User: A tryptophan, set just after a proline in a helix, marks the site on this target, a DUF2255 family protein from Actinomycetes. The binder is a nanobody, and both chains are numbered sequentially, with no antibody numbering scheme.

Target: MTDWNEADLNRIGAAEELDLESERGDGTLRAPVTMWVVRAGDRLYVRSVKGTDGPWYRGTRSRHQGRVRAGGVRADVTFHDAAPNEYADVDAAYRTKYGRYPSIVEHVLTEQARASTLRLEPR

Starting binder: QVQLVESGGGSVQAGGSLRLSCAASGSTISGYTVAWFRQAPGKGREGVAVILFEPRYADAVKGRFTISQDNAKNTLYLQMNSLKPEDTAMYYCAASDSQALGRALFRPEGMHYWGQGTQVTVSS

A model of the two together, with the target as the first chain:
């Protein structure tokens, strides 16, 4: 398991938006997709508001690897499925970071969005 | 992969109305952020209306245009009322996998799939 350095955690975790590029089966990157990102502890997470049916989430299933850009940081990552026992901490992180945007919070905290929770691991 | 085909364009006098349709195939549009863009001759594409959670509109069309989506028909619509000559443009249906709210979804660079366009001409 590779850990985020503190500067990258801070910059990515504070960024309003993150760009995600998943790898195709041949290792080439898909076009970037813009989404929200949260920090919970020493970990970074994303969710699909469309749940596991969302096209970008399905794209991550090819290789479970890709690249993210946020807060001036570019990082190659592995996409790890979060366990359900992580969901509460991730929910709280979304409420804290995006609480002034009720529409964001409403849509990232659905059961379907929770099921799509991915932890970003630097590689 | 989603394919998008627009229809409903044409010529209309100022003050008139048109309804554009965008039929999607290959995937359901409910999985995407969907939008209408337009491009006047010699100009860049500009965002007109976008649905992520709720409709959002460019200032120039607020109160006159309504974007809507019918998931059962896999179709996106743009109802255009009180048309002005300035609305003359090629209108494009677009879809994006992106989820962030705000101005990025009104930029063409935020869209992943495009239709071929339908012409709207508004005469004075």
């Amino acid at each position: 398991m590779t850990d985020w350095n503190e500067a990258d955690l801070n910059r990515i975790g504070a960024a309003e938006e993150l760009d995600l590029e998943s790898e195709r089966g041949d290792g080439t990157l898909r076009a970037p997709v813009t989404m929200w990102v949260v920090r919970a502890g020493d970990r970074l997470y994303v969710r699909s508001v469309k749940g596991t049916d969302g096209p970008w989430y399905r794209g991550t299933r090819s290789r479970h690897q890709g690249r993210v850009r946020a807060g001036g940081v570019r990082a190659d990552v592995t996409f790890h499925d979060a366990a359900p026992n992580e969901y509460a901490d991730v929910d709280a992180a979304y409420r804290t970071k995006y609480g002034r945007y009720p529409s964001i919070v409403e849509h990232v905290l659905t059961e379907q969005a929770r099921a799509s929770t991915l932890r970003l691991e630097p590689r | 992969q989603v394919q998008l085909v627009e229809s409903g364009g044409g010529s209309v006098q100022a003050g008139g109305s048109l309804r554009l349709s965008c039929a999607a195939s290959g995937s359901t549009i409910s999985g995407y952020t969907v939008a209408w863009f337009r491009q006047a001759p010699g100009k860049g594409r500009e965002g007109v209306a976008v649905i992520l959670f709720e409709p959002r509109y460019a200032d120039a069309v607020k109160g006159r245009f309504t974007i809507s989506q019918d998931n059962a028909k896999n179709t996106l619509y743009l109802q255009m009322n009180s048309l002005k000559p300035e609305d003359t443009a090629m209108y494009y249906c677009a879809a994006s996998d992106s989820q962030a709210l705000g101005r990025a979804l009104f930029r063409p660079e935020g869209m992943h799939y495009w239709g071929q366009g339908t012409q709207v001409t508004v005469s004075s």

How do they meet?

Expert: The structures and every effect on binding here are computed from a modelled interface, not measured. That tryptophan is the target's W56. The binder's CDR3 runs along target residues P32 to T34 and reaches W56, CDR1 lies by the target's K50 and P55, and CDR2 faces its W36, V49, S103 and H107. Each design makes swaps in the template, meaning the best binder so far.

User: Does S30I/G31A/F53Y/S98R weaken or strengthen the association?

Expert: It is predicted to weaken it greatly. In the template, binder S30 and S98 hydrogen-bond to target K50 and T34, G31 grazes K50 and P55, and F53 rests against W36, V49, S103 and H107. The variant cannot be placed reliably, so its contacts are unknown and no single swap can be blamed.

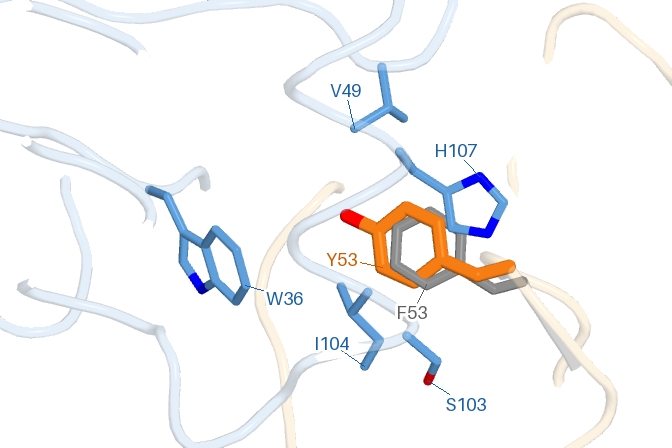
F53Y near target W36, V49, S103, I104 and H107, with the old side chain gray, the new one orange and target residues blue. Dashes in these pictures mark polar contacts in a single prediction; the text goes by what most predictions agree on, which may be fewer bonds.

User: Does Y32H/F53L make a better binder?

Expert: No, it is predicted to be about the same, so the template stays. In CDR1, histidine lies against target P55 as tyrosine does, suggesting that either ring can cover the proline. In CDR2, leucine keeps target V49 and H107 but trades W36 and S103 for I104. Binder L52 gains a backbone hydrogen bond to K50 while D97 loses W56, so gains and losses may cancel.

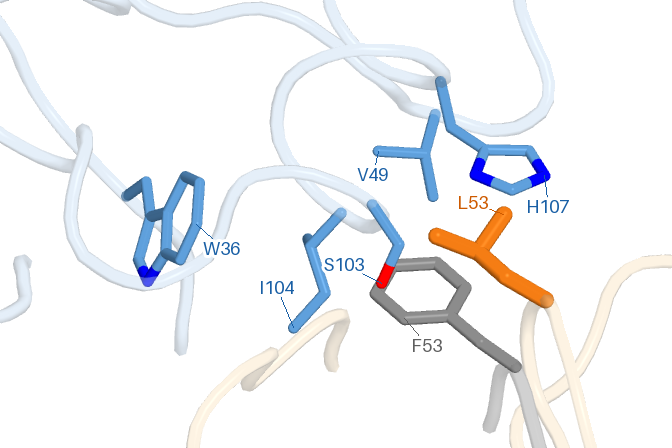
F53L beside target W36, V49, S103, I104 and H107.

User: Does D97N leave binding unchanged?

Expert: No, predicted binding goes up, and this becomes the template. The CDR3 aspartate touches target V33, P55 and W56 and hydrogen-bonds to the W56 backbone, whereas asparagine keeps only V33. Binder Q99 also loses M35, W36 and R47. Removing a charge beside nonpolar residues might help, but the contacts do not explain the gain.

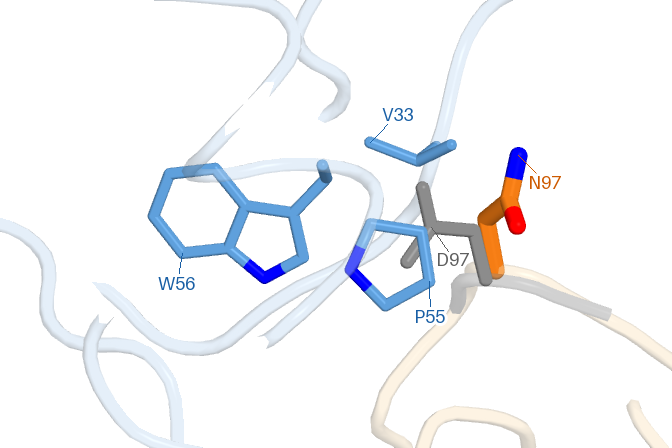
D97N with target V33, P55 and W56.

User: Is the association weaker or stronger with S30T/G31A/L52A/L101F?

Expert: Much weaker, by prediction. Binder T30 keeps the backbone bond to target K50, and A31 now leans on P55. Shortening L52 removes its light touch on target W36, V49 and K50. In CDR3, F101 keeps target I104, leaves W36, and adds the target's Y101 and a backbone bond to E17. Binder F53 also leaves W36, so uncovering that tryptophan may contribute, though no swap is isolated.

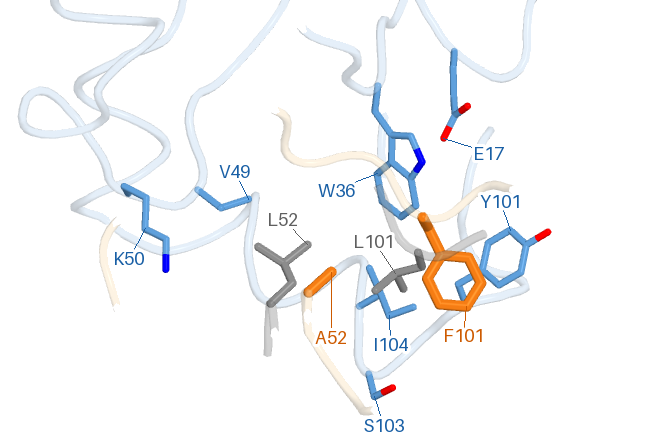
L101F and L52A among target E17, W36, V49, K50, Y101 and I104.

User: Is the binder any better with F53V?

Expert: No, it is predicted to be worse. Valine holds target V49 and H107 and picks up I104, but gives up W36 and S103. The smaller side chain probably covers less of this largely nonpolar patch, and new contacts from binder L52 and A100 apparently do not compensate.

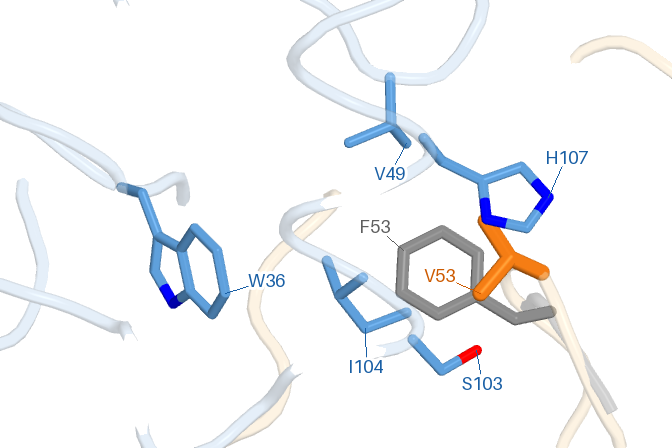
F53V facing target W36, V49, S103, I104 and H107.

User: Does binding stay the same with F53Y/N97Y?

Expert: No, predicted binding drops steeply. The template has F53 on the patch around target V49 and N97 against target V33, but the variant yields no trustworthy arrangement. Both designs containing F53Y fare this way, which casts suspicion on the added hydroxyl, though each carries other swaps.

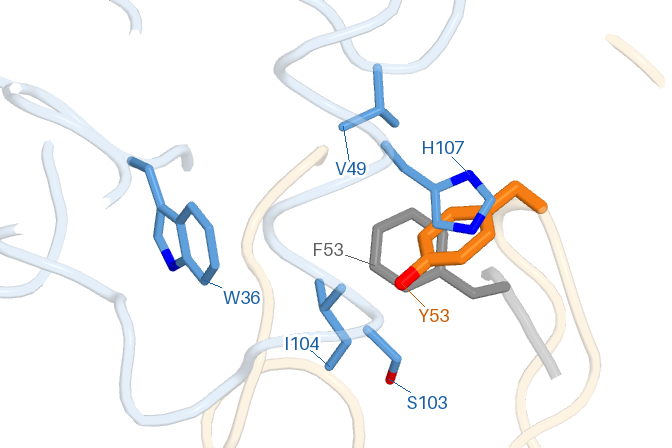
F53Y alongside target W36, V49, S103, I104 and H107.

User: Does S30Q loosen or tighten the association?

Expert: It loosens it greatly in the prediction. The binder's serine hydrogen-bonds through its backbone to target K50, while glutamine makes no lasting contact, and binder F53 slips off S103. Since the lost bond belongs to the backbone, a small side chain may be what lets CDR1 sit in position to make it.

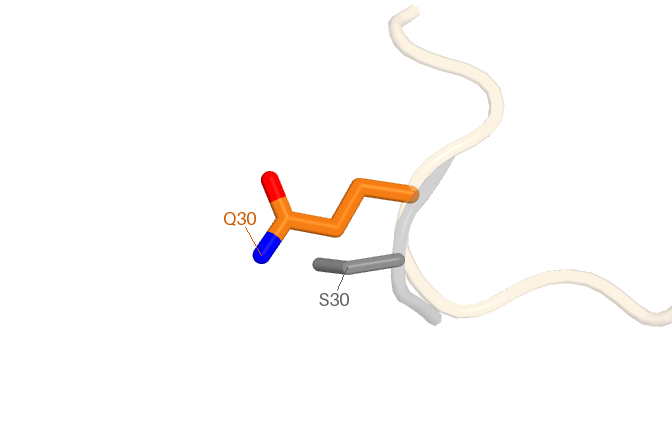
S30Q, with no target residue near enough to be drawn.

User: Does G31I/F53V improve the binder?

Expert: Yes, it is predicted to, and both swaps enter the template alongside N97. Glycine only brushes target K50 and P55, whereas isoleucine settles against the proline's nonpolar ring. V53 leaves target W36 and V49 and sits on S103, I104 and H107. Binder L52 gains a backbone bond to K50, and N97 shifts from V33 to P55. Because F53V alone does worse on the same template, G31I appears to supply the gain, at least when paired with valine.

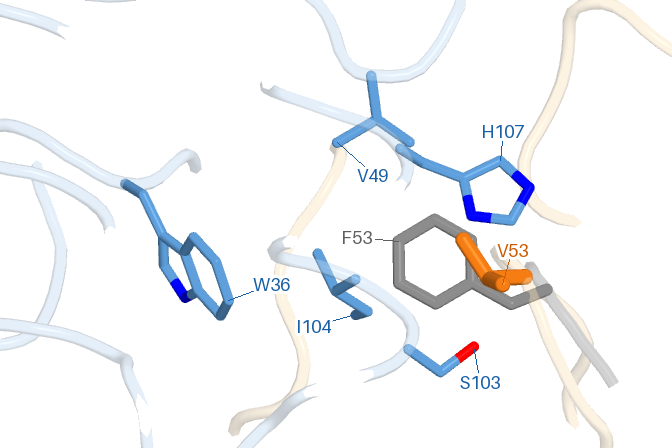
F53V set against target W36, V49, S103, I104 and H107.

User: Is binding unaffected by S30N/L52G?

Expert: No, it is computed to fall a long way. Both template residues make backbone hydrogen bonds to target K50, and both bonds vanish. N30 only skims target A31 and P55, and G52 has no stable partner. Glycine may make CDR2 too flexible, while asparagine may displace CDR1, but their shares cannot be separated.

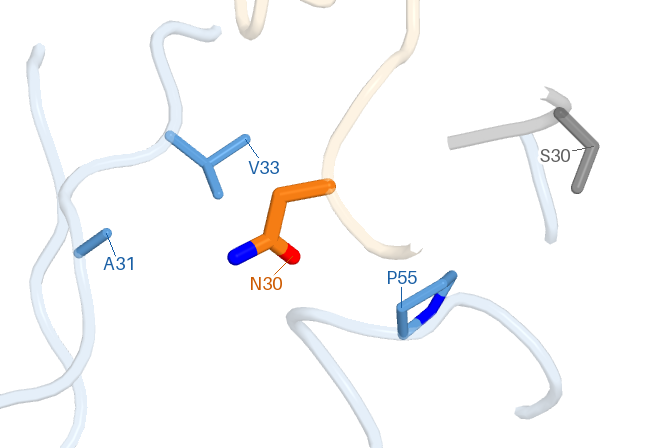
S30N near target A31, V33 and P55, with the old binder laid onto the new pose.

User: Does Y32R/L52F weaken or strengthen the association?

Expert: The prediction has it far weaker. Binder Y32 normally covers target P55 and L52 bonds to K50, but the variant has no dependable placement. Arginine brings positive charge near that lysine, and phenylalanine may crowd it, though both reasons are conjecture.

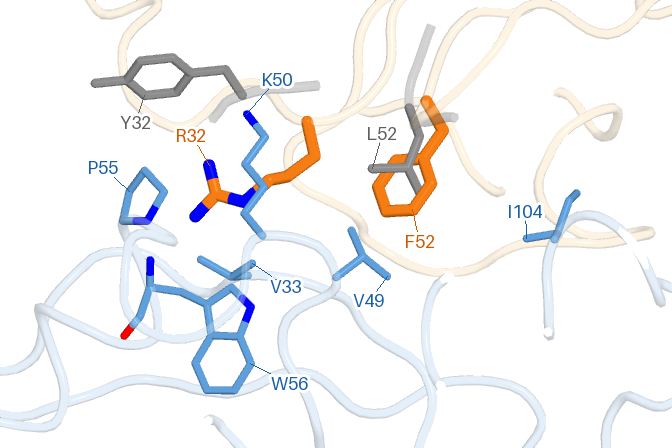
L52F and Y32R near target V33, V49, K50, P55, W56 and I104.

User: Does L52H/A100I/G102A/H112P give a better binder?

Expert: No, a much worse one is predicted. In the template, binder L52, G102 and H112 hydrogen-bond to target K50, E17 and the P32 backbone, respectively, and A100 nestles against E17 and T34. The variant's position is too uncertain to read contacts from. Added bulk and a proline could distort CDR3, but the cause is unresolved.

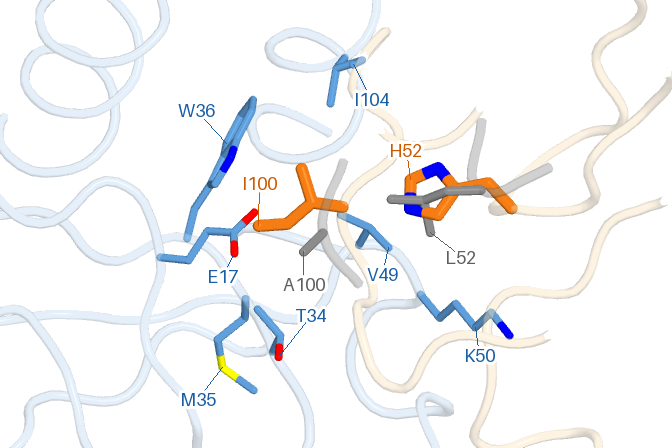
A100I and L52H around target E17, T34, W36, V49 and K50.

User: Does Q99Y leave binding where it is?

Expert: No, modelled binding goes down. This CDR3 glutamine pairs backbone to backbone with target T34 and hydrogen-bonds to S48, W56 and the V49 backbone. Tyrosine keeps the pairing, still touches those three residues and reaches K50 and G54, but loses the side-chain hydrogen bonds. Extra surface seems a poor substitute for satisfying these polar groups.

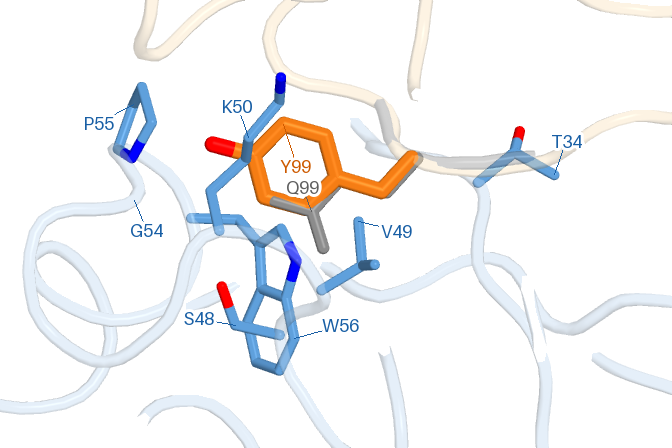
Q99Y amid target T34, S48, V49, K50, G54 and W56.

User: Which way does E54N/N97Y move the association?

Expert: Toward much weaker predicted binding. In CDR2, N54 turns a faint contact with target S103 into a hydrogen bond, and Y97 adds target V33 to P55. Meanwhile binder V53 loses S103 and S98 loses V33. The bulky tyrosine may displace its neighbor, but these contacts hardly account for so large a drop.

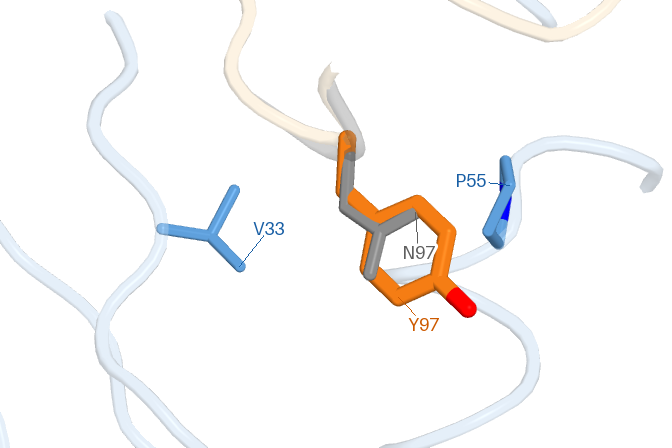
N97Y next to target V33 and P55.

User: Is the Q99I variant a better binder?

Expert: No, it is predicted to be far worse. Isoleucine keeps the backbone pairing with target T34 and touches M35, S48 and V49, but cannot make glutamine's side-chain hydrogen bonds and loses W56 altogether. Binder G102 also lets go of E17. Together with Q99Y, this suggests the pocket needs a slender side chain with a polar tip.

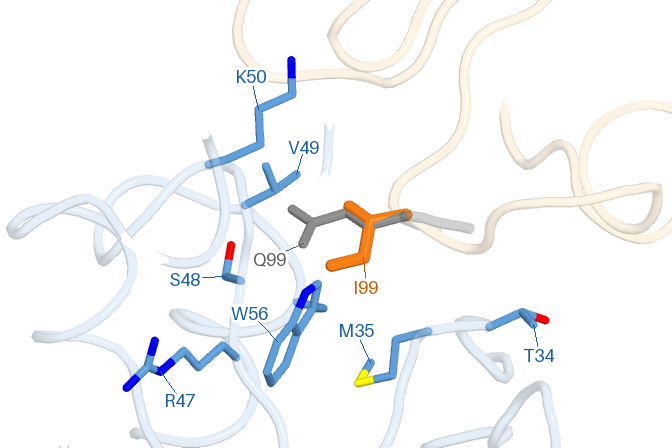
Q99I among target T34, M35, S48, V49 and W56.

User: Is binding unchanged by N97D/Q99E/L101Y/E109A?

Expert: No, predicted binding rises, and all four swaps join the template. E99, shaped like glutamine, preserves the hydrogen bonds to target T34, S48, V49 and W56, and its charge may suit the nearby K50. The binder's Y101 keeps leucine's contacts with the target's W36, Y101 and I104 and adds a backbone bond to E17. The restored D97 touches V33 as well as P55, so asparagine's earlier advantage may depend on context. Binder position 109 has no persistent contact before or after. No swap can take the credit alone.

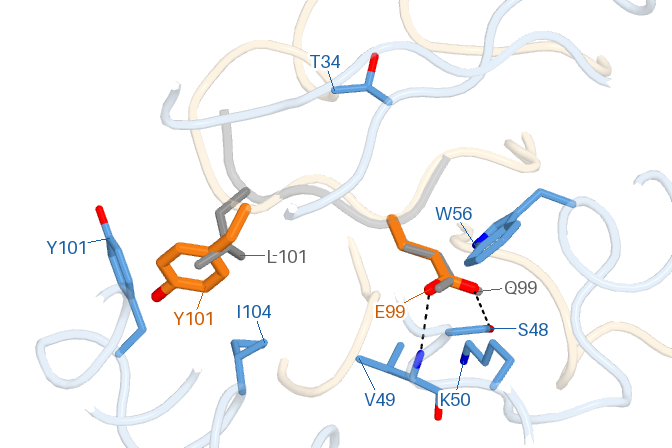
Q99E and L101Y with target T34, S48, V49, K50, W56, Y101 and I104.

User: Does Y32E weaken or strengthen the association?

Expert: It is expected to weaken it sharply, so the template stays. The binder's tyrosine lies against target P55, and with glutamate there is no credible arrangement of the complex. A charged, flexible side chain probably cannot replace a ring on this proline, which fits histidine being tolerated and the arginine design faring badly.

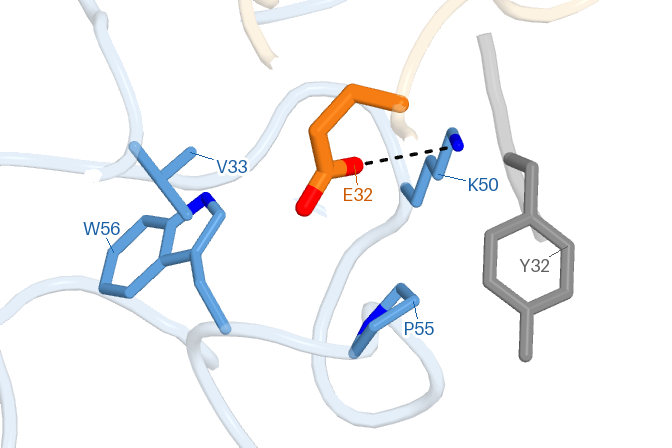
Y32E near target V33, K50, P55 and W56.

User: Which design is best overall?

Expert: The one carrying G31I/F53V/Q99E/L101Y/E109A, with position 97 back to aspartate. It is predicted to bind far better than the start, with a confidently modelled interface.

Final binder: QVQLVESGGGSVQAGGSLRLSCAASGSTISIYTVAWFRQAPGKGREGVAVILVEPRYADAVKGRFTISQDNAKNTLYLQMNSLKPEDTAMYYCAASDSEAYGRALFRPAGMHYWGQGTQVTVSS

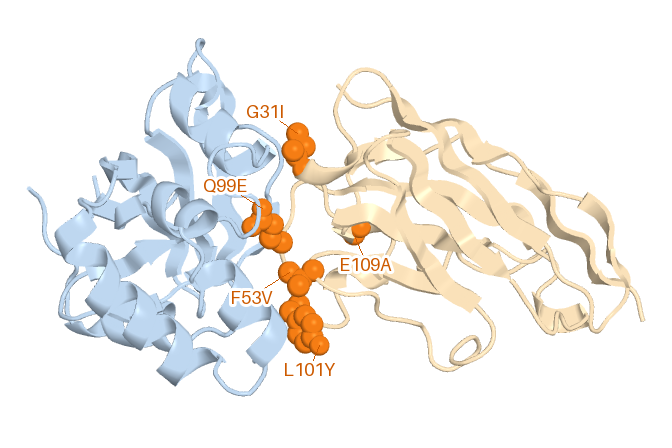
The whole final complex, with the target pale blue, the binder pale orange and the side chains that differ from the start as orange spheres.

User: What does this target want from a binder?

Expert: The predictions favor a CDR3 paired with the target's T34 backbone, with glutamate or glutamine at binder position 99 to hydrogen-bond with target S48, V49 and W56. Target P55 is best covered by isoleucine at binder 31 and a ring at 32. Binder S30 and L52 are worth keeping for their backbone bonds to target K50. Nonpolar side chains at binder 53 and 101 suit the surface around target I104, with valine favored at 53 only in company with I31, and tyrosine at 101 supported only within a group of swaps.

The predictions argue against glutamine at binder 30, glutamate at 32, and tyrosine or isoleucine at 99. Tyrosine at 53 or 97 and replacements for L52 also appear only in poorly faring designs, though always alongside other swaps.